Target, a dynein light chain from Digenea: MLQESNQKEYLQSDMNGQMRRTVLELCGEAFRLFRVEKDIASYVREGMRTQYPGIWHCIVGEKFGSAVSYESNTFINFYFDRYGILLFKAG

Starting binder, a nanobody (VHH): QVQLQESGGGLVQAGGSLRLSCAASGRTSSIFLMGWFRQAPGKEREFVATVRLDNGFIVYADFVKGRFTLSRDNAKNMVYLQMNSLKPEDTAVYYCGAKIEKKLLVLPEYMSYWGQGTQVTVSS

Backbone model:
């Protein structure tokens, strides 16, 4: 179970370990740089697209439901502090 | 190797403007992103703004709040920082930084090359 900042113990993902570490690195930097959810999502999405080509989507928010179709091994949904982060490749 | 040369620093009154320039030379085709950082006395160097040279994607630090604008001239391997509405807290040495590694990580510890810095002093 991966945790960002050790605040929650929730994680849904089919990513391999290297990809998950990339996500955590990007999120850690994004939350240091930005406070607005849209800016965090944009930064994380662009960072993923840099290292893993394709069409990426990122949603950041406190409370949301979601249902998405995604490419195998590209999905992650977890909490960082009080924010839920949904990130996946589809397109 | 890559060399970075800053210019445009100086003394300005609060509310004023300055335009910083950074010239990249050497093996510039290897640069993935470049941009501006600053360091005030007694503080750690901090991110200000960067641009990816392959697609023009720009990231600004939150404290910029639209006061600074990053731009570039690819033909001259130049990056500029237009600083408007300057405040005394903007006083710092401003450094140009460049990164080779193709990852969108903009904090100072990920930069590959640094310029010598240019002093910006904003008087109250």
């Amino acid at each position: 179970m991966l945790q960002e900042s050790n605040q929650k113990e929730y994680l849904q993902s089919d990513m391999n370990g290297q990809m998950r570490r990339t996500v955590l690195e990007l999120c850690g930097e994004a939350f240091r740089l930005f406070r607005v959810e849209k800016d965090i999502a944009s930064y994380v999405r662009e960072g993923m697209r840099t290292q893993y080509p394709g069409i990426w989507h990122c949603i950041v928010g406190e409370k949301f439901g979601s249902a998405v179709s995604y490419e195998s091994n590209t999905f992650i949904n977890f909490y960082f502090d009080r924010y839920g982060i949904l990130l996946f490749k589809a397109g | 190797q890559v060399q970075l040369q800053e210019s445009g620093g100086g003394l300005v009154q609060a509310g004023g403007s300055l335009r910083l320039s950074c010239a990249a030379s050497g093996r510039t085709s290897s640069i993935f992103l470049m941009g501006w950082f600053r360091q005030a006395p007694g503080k750690e160097r901090e991110f200000v703004a960067t641009v990816r040279l392959d697609n023009g994607f720009i990231v600004y630090a939150d404290f910029v709040k639209g006061r600074f604008t990053l731009s570039r001239d690819n033909a001259k391997n130049m990056v500029y920082l237009q600083m408007n509405s300057l405040k005394p807290e903007d006083t710092a040495v401003y450094y140009c930084g460049a990164k080779i590694e193709k990852k969108l990580l903009v904090l100072p510890e990920y930069m590959s090359y640094w310029g010598q810095g240019t002093q910006v002093t904003v008087s109250s």

The site is mostly helical. It includes an acidic stretch of the target (E25, E29), hydrophobic and aromatic side chains (L26, L33, Y43 and the loop residue F34), and a run from E46 to Q51. Both chains are numbered sequentially, with no antibody scheme applied. Every structure and binding effect here is a computer prediction, not a measurement.

The binder's CDR3 lies across the site from K103 to L107, its backbone hydrogen-bonding to target Y43 and E29. CDR1 contributes F32, CDR2 contributes R52, F57 and V59, and the framework adds F47 and D62. Each mutant is built on the incumbent, the best design so far, and compared with it. Edits always refer to the binder.

V59M with K103L is computed to be strongly unfavorable. In the incumbent, V59 rests against target F34 and Y43, and K103 against target Q51. The mutant cannot be placed reliably on the target, so there are no new contacts to read, and neither edit can be blamed alone. Both are dropped.

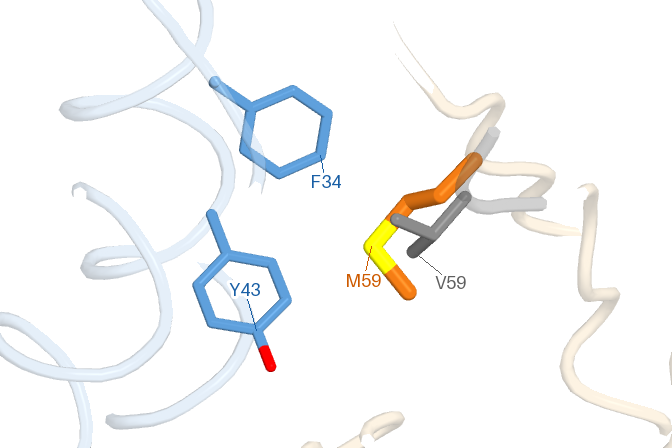
V59M near target F34 and Y43, with the old side chain in gray, the new one in orange and target residues in blue. Each close-up shows one of several predicted models, with close polar atoms joined by dashes; a bond that most other predictions lack is treated as absent in the text.

K103R is predicted to be harmless, but no help. Arginine keeps the contact with target Q51 and adds a salt bridge to target E25. One long, basic side chain seems to stand in for another, and the extra ion pair brings no evident gain. K103 stays.

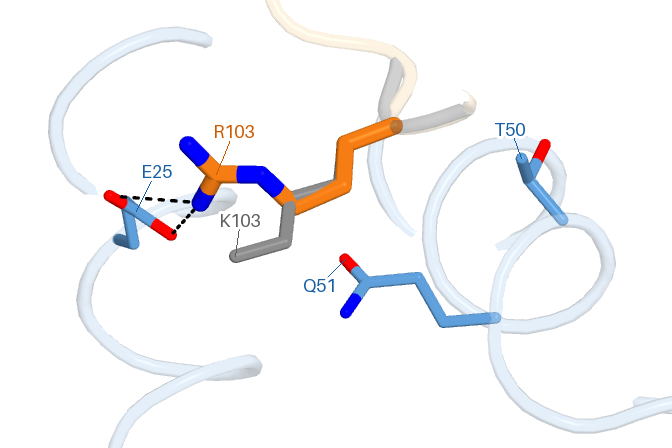
K103R with target E25, T50 and Q51.

Pairing V59M with L105R is expected to reduce affinity. Methionine keeps target Y43 but lets go of F34, which binder F47 now touches. Arginine forms a salt bridge with target E29 and gives up the leucine's contact with E25. Meanwhile, the backbone hydrogen bonds from binder V106 and L107 to E29 disappear. The new ion pair may be poor compensation for those bonds, although the two edits cannot be separated. The incumbent stands.

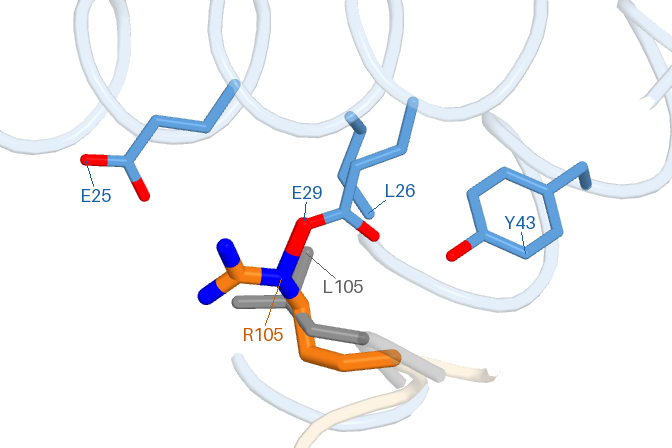
L105R with target E25, L26, E29 and Y43.

F32W is computed to be neutral. The larger CDR1 ring leans on target T50 just as phenylalanine does, so its added surface apparently finds nothing more to cover. F32 is retained.

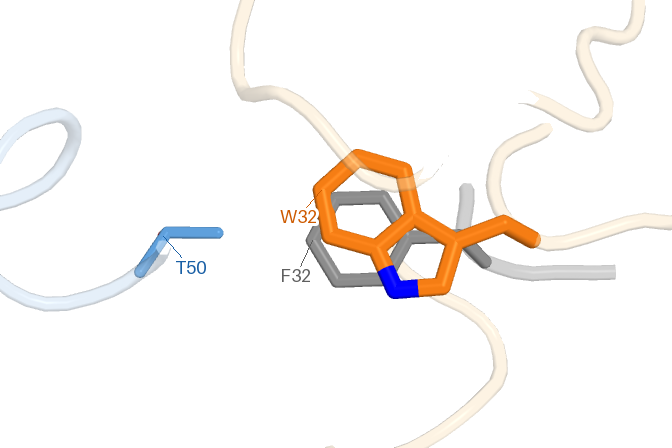
F32W beside target T50.

For L104V, the prediction is very harmful. L104 nestles against target Y43, E46 and G47, with a backbone hydrogen bond to Y43, whereas the valine mutant has no dependable bound position. Glycine leaves an opening on a helix surface, and leucine plausibly fills it in a way that the shorter valine cannot. The edit is discarded.

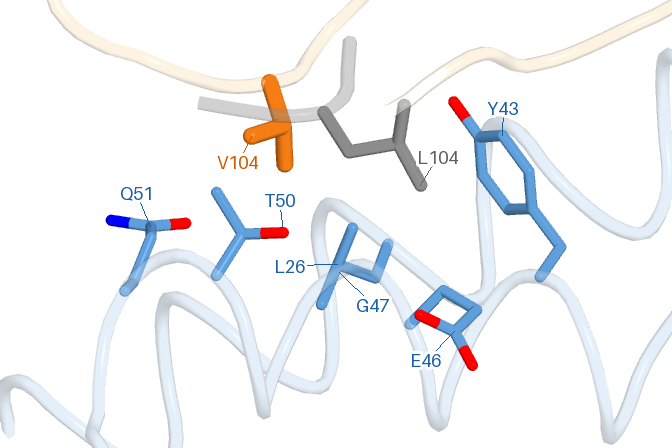
L104V among target L26, Y43, E46, G47, T50 and Q51.

Together, N55H and L105K are computed to be unfavorable. Position 55 in CDR2 only grazes target E46 and R49, before and after. K105 makes a salt bridge to target E25 in place of the leucine's packing against E25 and E29. The larger change in contacts makes position 105 the likelier cause, perhaps because leucine covers the nonpolar stems of these glutamates. Neither edit is kept.

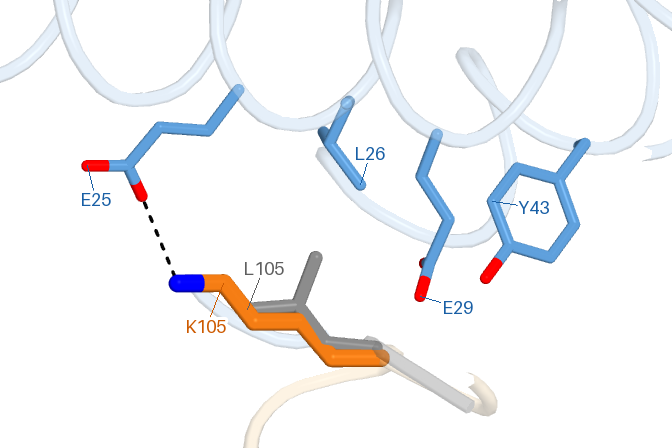
L105K with target E25, L26, E29 and Y43.

A large loss of affinity is expected from L104I with L107Q. The incumbent's L104 sits by target Y43 and G47, while L107 lies against target E29, R32 and L33. The mutant's placement is too uncertain to interpret. Isoleucine branches closer to the backbone and glutamine is polar, so either could spoil a leucine contact. Both leucines stay.

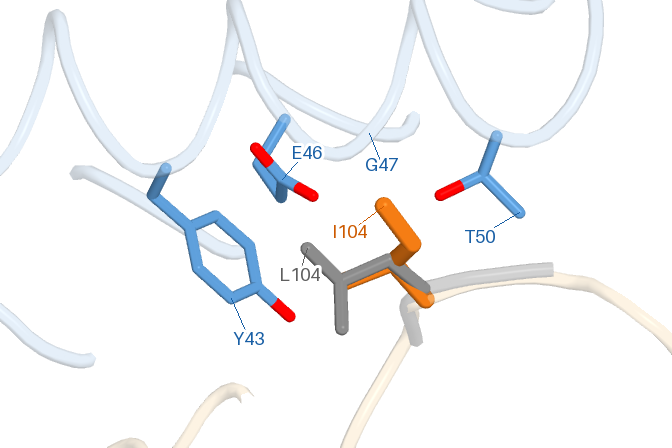
L104I, laid onto the earlier design's pose, with target Y43, E46, G47 and T50.

F32Y is predicted to be harmful. Phenylalanine makes solid contact with target T50, but tyrosine only brushes it. Since tryptophan is tolerated here, the trouble is more likely the hydroxyl at the ring's tip than size alone. The incumbent is unchanged.

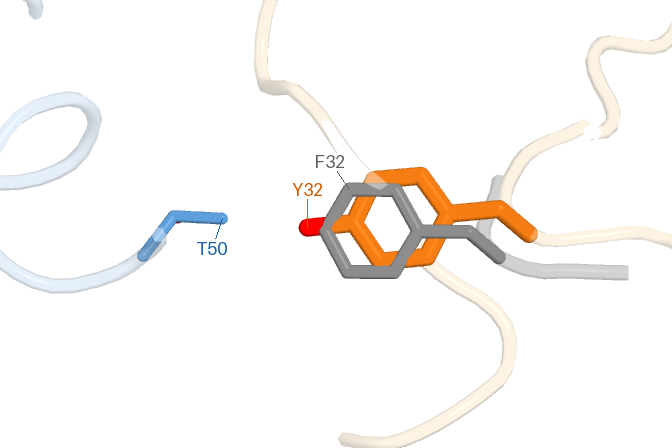
F32Y beside target T50.

The single edit K103T is computed to be highly unfavorable. Lysine lies along target Q51, and with threonine no trustworthy complex emerges. Given that arginine is accepted, the position may need length, positive charge or both. Lysine remains.

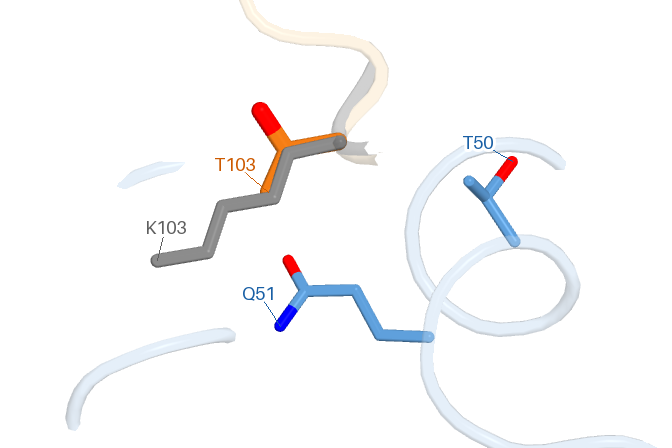
K103T near target T50 and Q51.

L104N is expected to reduce affinity sharply. The leucine's fit against target Y43, E46 and G47 gives way to an unresolved binding arrangement. Asparagine branches at the same point as leucine but ends in a polar amide. Read alongside valine, it suggests that both reach and hydrophobicity matter. L104 is kept.

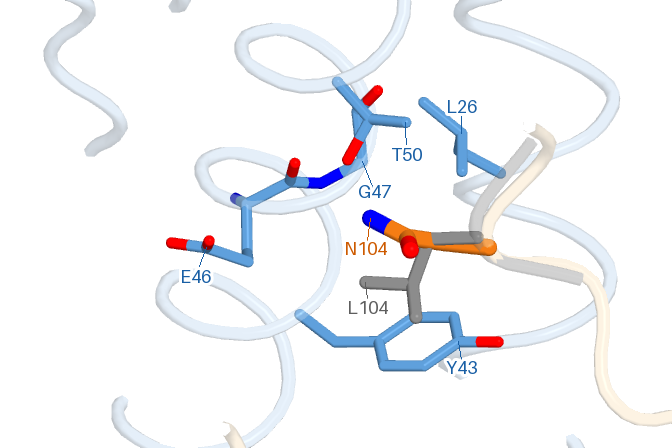
L104N, laid onto the earlier design's pose, with target L26, Y43, E46, G47 and T50.

With K102Q, predicted affinity is essentially unchanged. Both side chains stay at the fringe of target T50 and Q51, so this CDR3 charge seems to matter little. The edit is not carried forward.

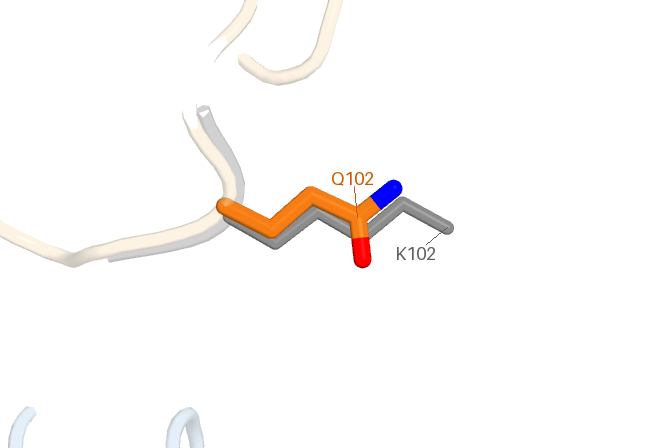
K102Q, with no target residue close enough to be drawn.

K103V is computed to be unfavorable. Valine still touches target Q51, so the contacts do not explain the loss. The result fits the idea that short, uncharged side chains branched near the backbone suit position 103 poorly, though valine fares less badly than threonine. The incumbent holds.

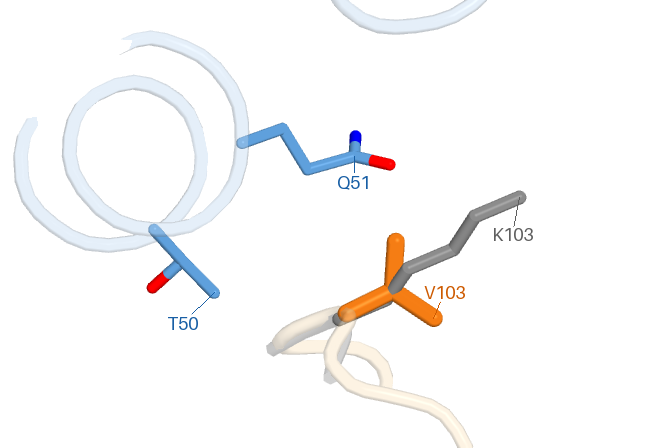
K103V near target T50 and Q51.

R52N with F57Y is predicted to be helpful. R52 has a salt bridge to target E46 and a hydrogen bond to target T50, while N52 gives up both and merely skims T50. Y57 lies against E46 as phenylalanine does. The contacts do not account for the gain. Removing a bulky arginine might let CDR2 settle, or the tyrosine hydroxyl might suit these polar surroundings, but neither edit is tested alone. This mutant becomes the incumbent, with both edits.

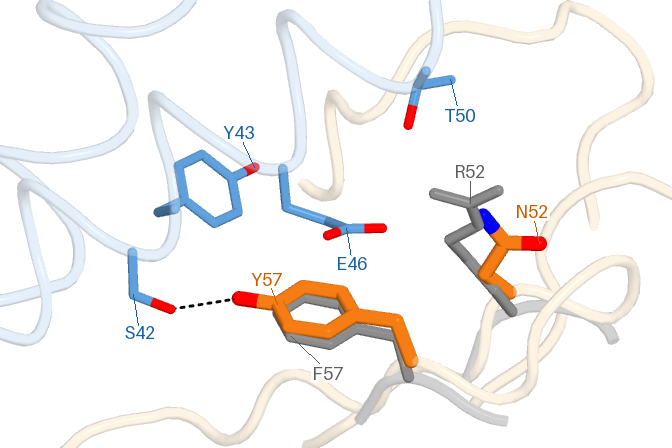
R52N and F57Y with target S42, Y43, E46 and T50.

V106T plus L107E is predicted to be severely harmful. In the incumbent, V106 lies against target L33 and Y43, L107 covers target E29, R32 and L33, and both backbones bond to E29. The mutant yields no credible docking. The pair puts polar groups over L33 and a negative charge near E29, either of which could be costly. Neither is adopted.

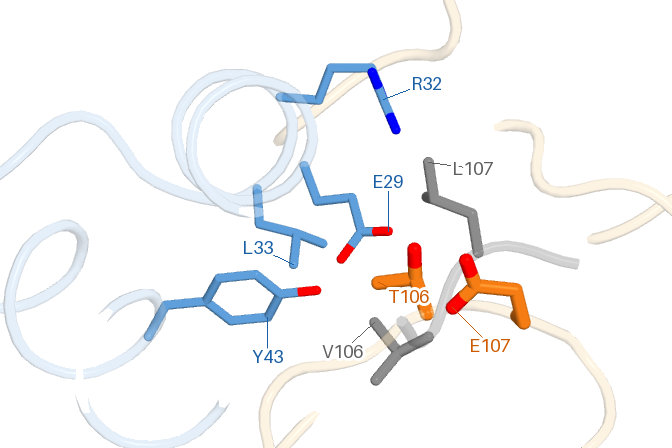
V106T and L107E with target E29, R32, L33 and Y43.

V59R and K103Y together are computed to be very unfavorable. V59's contact with target F34 and Y43 and K103's with target Q51 have no reliable counterpart in the mutant. A long, charged side chain may fit badly against the aromatic rings, and position 103 again loses its charge, but their shares are unknown. The pair is set aside.

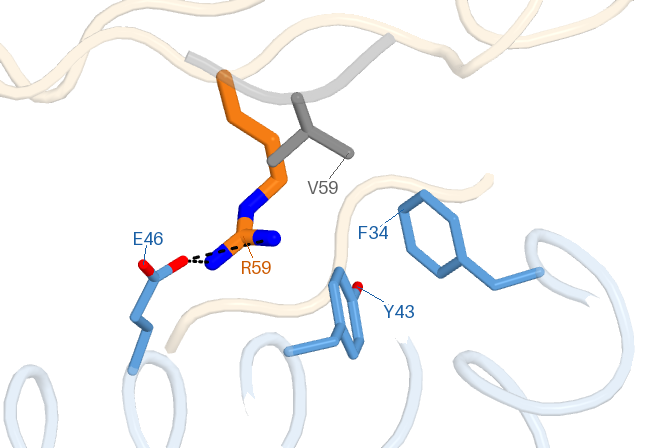
V59R with target F34, Y43 and E46.

Combining N52Q with L107P is expected to reduce affinity greatly. N52 is only lightly in touch with target T50, whereas L107 covers target E29, R32 and L33 and bonds to E29 through its backbone. How the mutant would sit is unclear. Proline lacks a backbone NH and restricts loop shape, which makes it the stronger suspect, without clearing N52Q. The incumbent carries on.

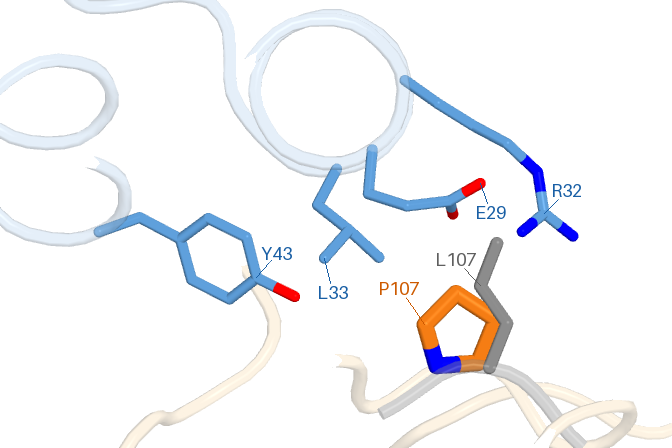
L107P with target E29, R32, L33 and Y43.

Y110K is expected to enhance affinity. This CDR3 position lies at the edge of the interface, just short of real contact with target E29 as either tyrosine or lysine. Elsewhere, binder L105 gains contact with target L26. A positive charge near the acidic stretch, or a small resettling of the loop, could explain the improvement. Y110K joins R52N and F57Y in the new incumbent.

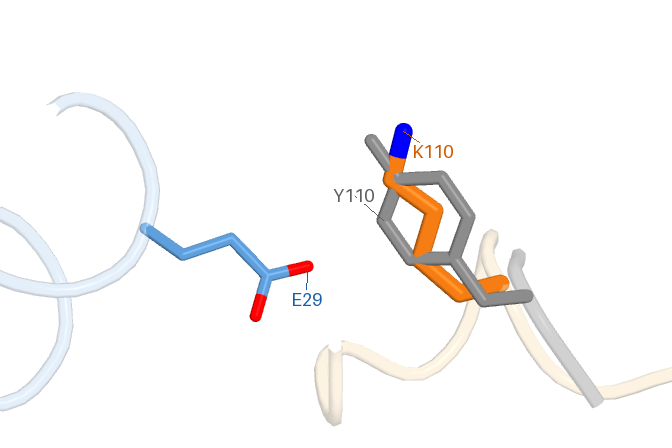
Y110K near target E29.

N52D with L105K is computed to be strongly unfavorable. The incumbent's N52 skims target T50, and its L105 lies over target E25, L26 and E29. The mutant finds no well-defined position. Aspartate could be repelled by target E46, and lysine replaces a hydrophobic contact, as in the earlier mutants with a basic residue at 105. The effects are not separable, and both edits are dropped.

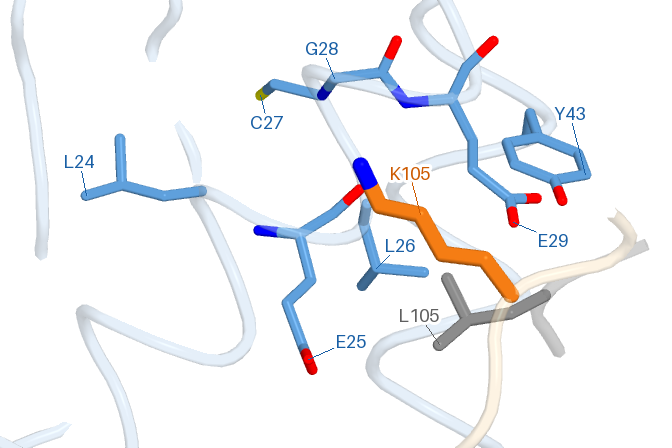
L105K, laid onto the earlier design's pose, with target E25, L26, E29, Y43 and neighboring residues.

The best design overall carries R52N, F57Y and Y110K: QVQLQESGGGLVQAGGSLRLSCAASGRTSSIFLMGWFRQAPGKEREFVATVNLDNGYIVYADFVKGRFTLSRDNAKNMVYLQMNSLKPEDTAVYYCGAKIEKKLLVLPEKMSYWGQGTQVTVSS

It is predicted to be far more favorable than the start, and its interface is modelled with confidence. CDR3 residues 103 to 107 are unchanged in sequence. Relative to the start, V106 also bonds through its backbone to target Y43, and binder E109 forms a salt bridge with target R32. V59 now contacts Y43 without F34.

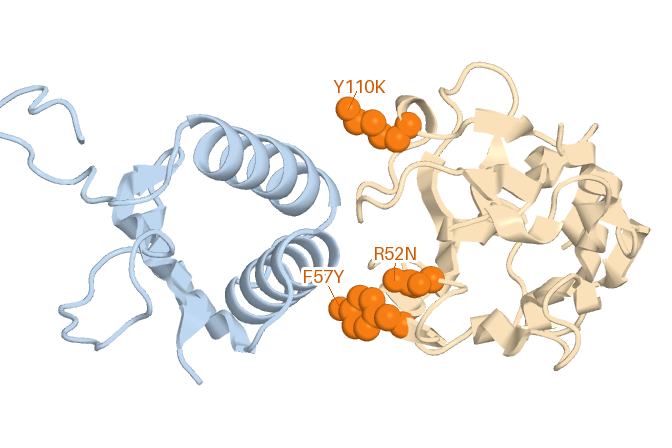
The whole final complex, with the target in pale blue, the binder in pale orange and side chains that differ from the start as orange spheres.

Against this target, the predictions favor a hydrophobic CDR3 segment whose backbone bonds to target E29 and Y43. The clearest preference is leucine at binder 104, over target Y43, E46 and G47, where both valine and asparagine are very harmful in the models. L105, V106 and L107 cover the surface around target L26, E29 and L33, and V59 meets Y43. These also appear best left alone, though the evidence comes only from paired edits.

Around that core, the predictions favor lysine or arginine at binder 103, phenylalanine or tryptophan at 32, N52 together with Y57, and lysine at 110. They argue against short side chains at 103, tyrosine at 32, and polar, charged or proline replacements within 104 to 107. Salt bridges alone are a poor guide: no mutant whose edited side chain forms one is predicted to improve, while one that gives up a bridge to target E46 is.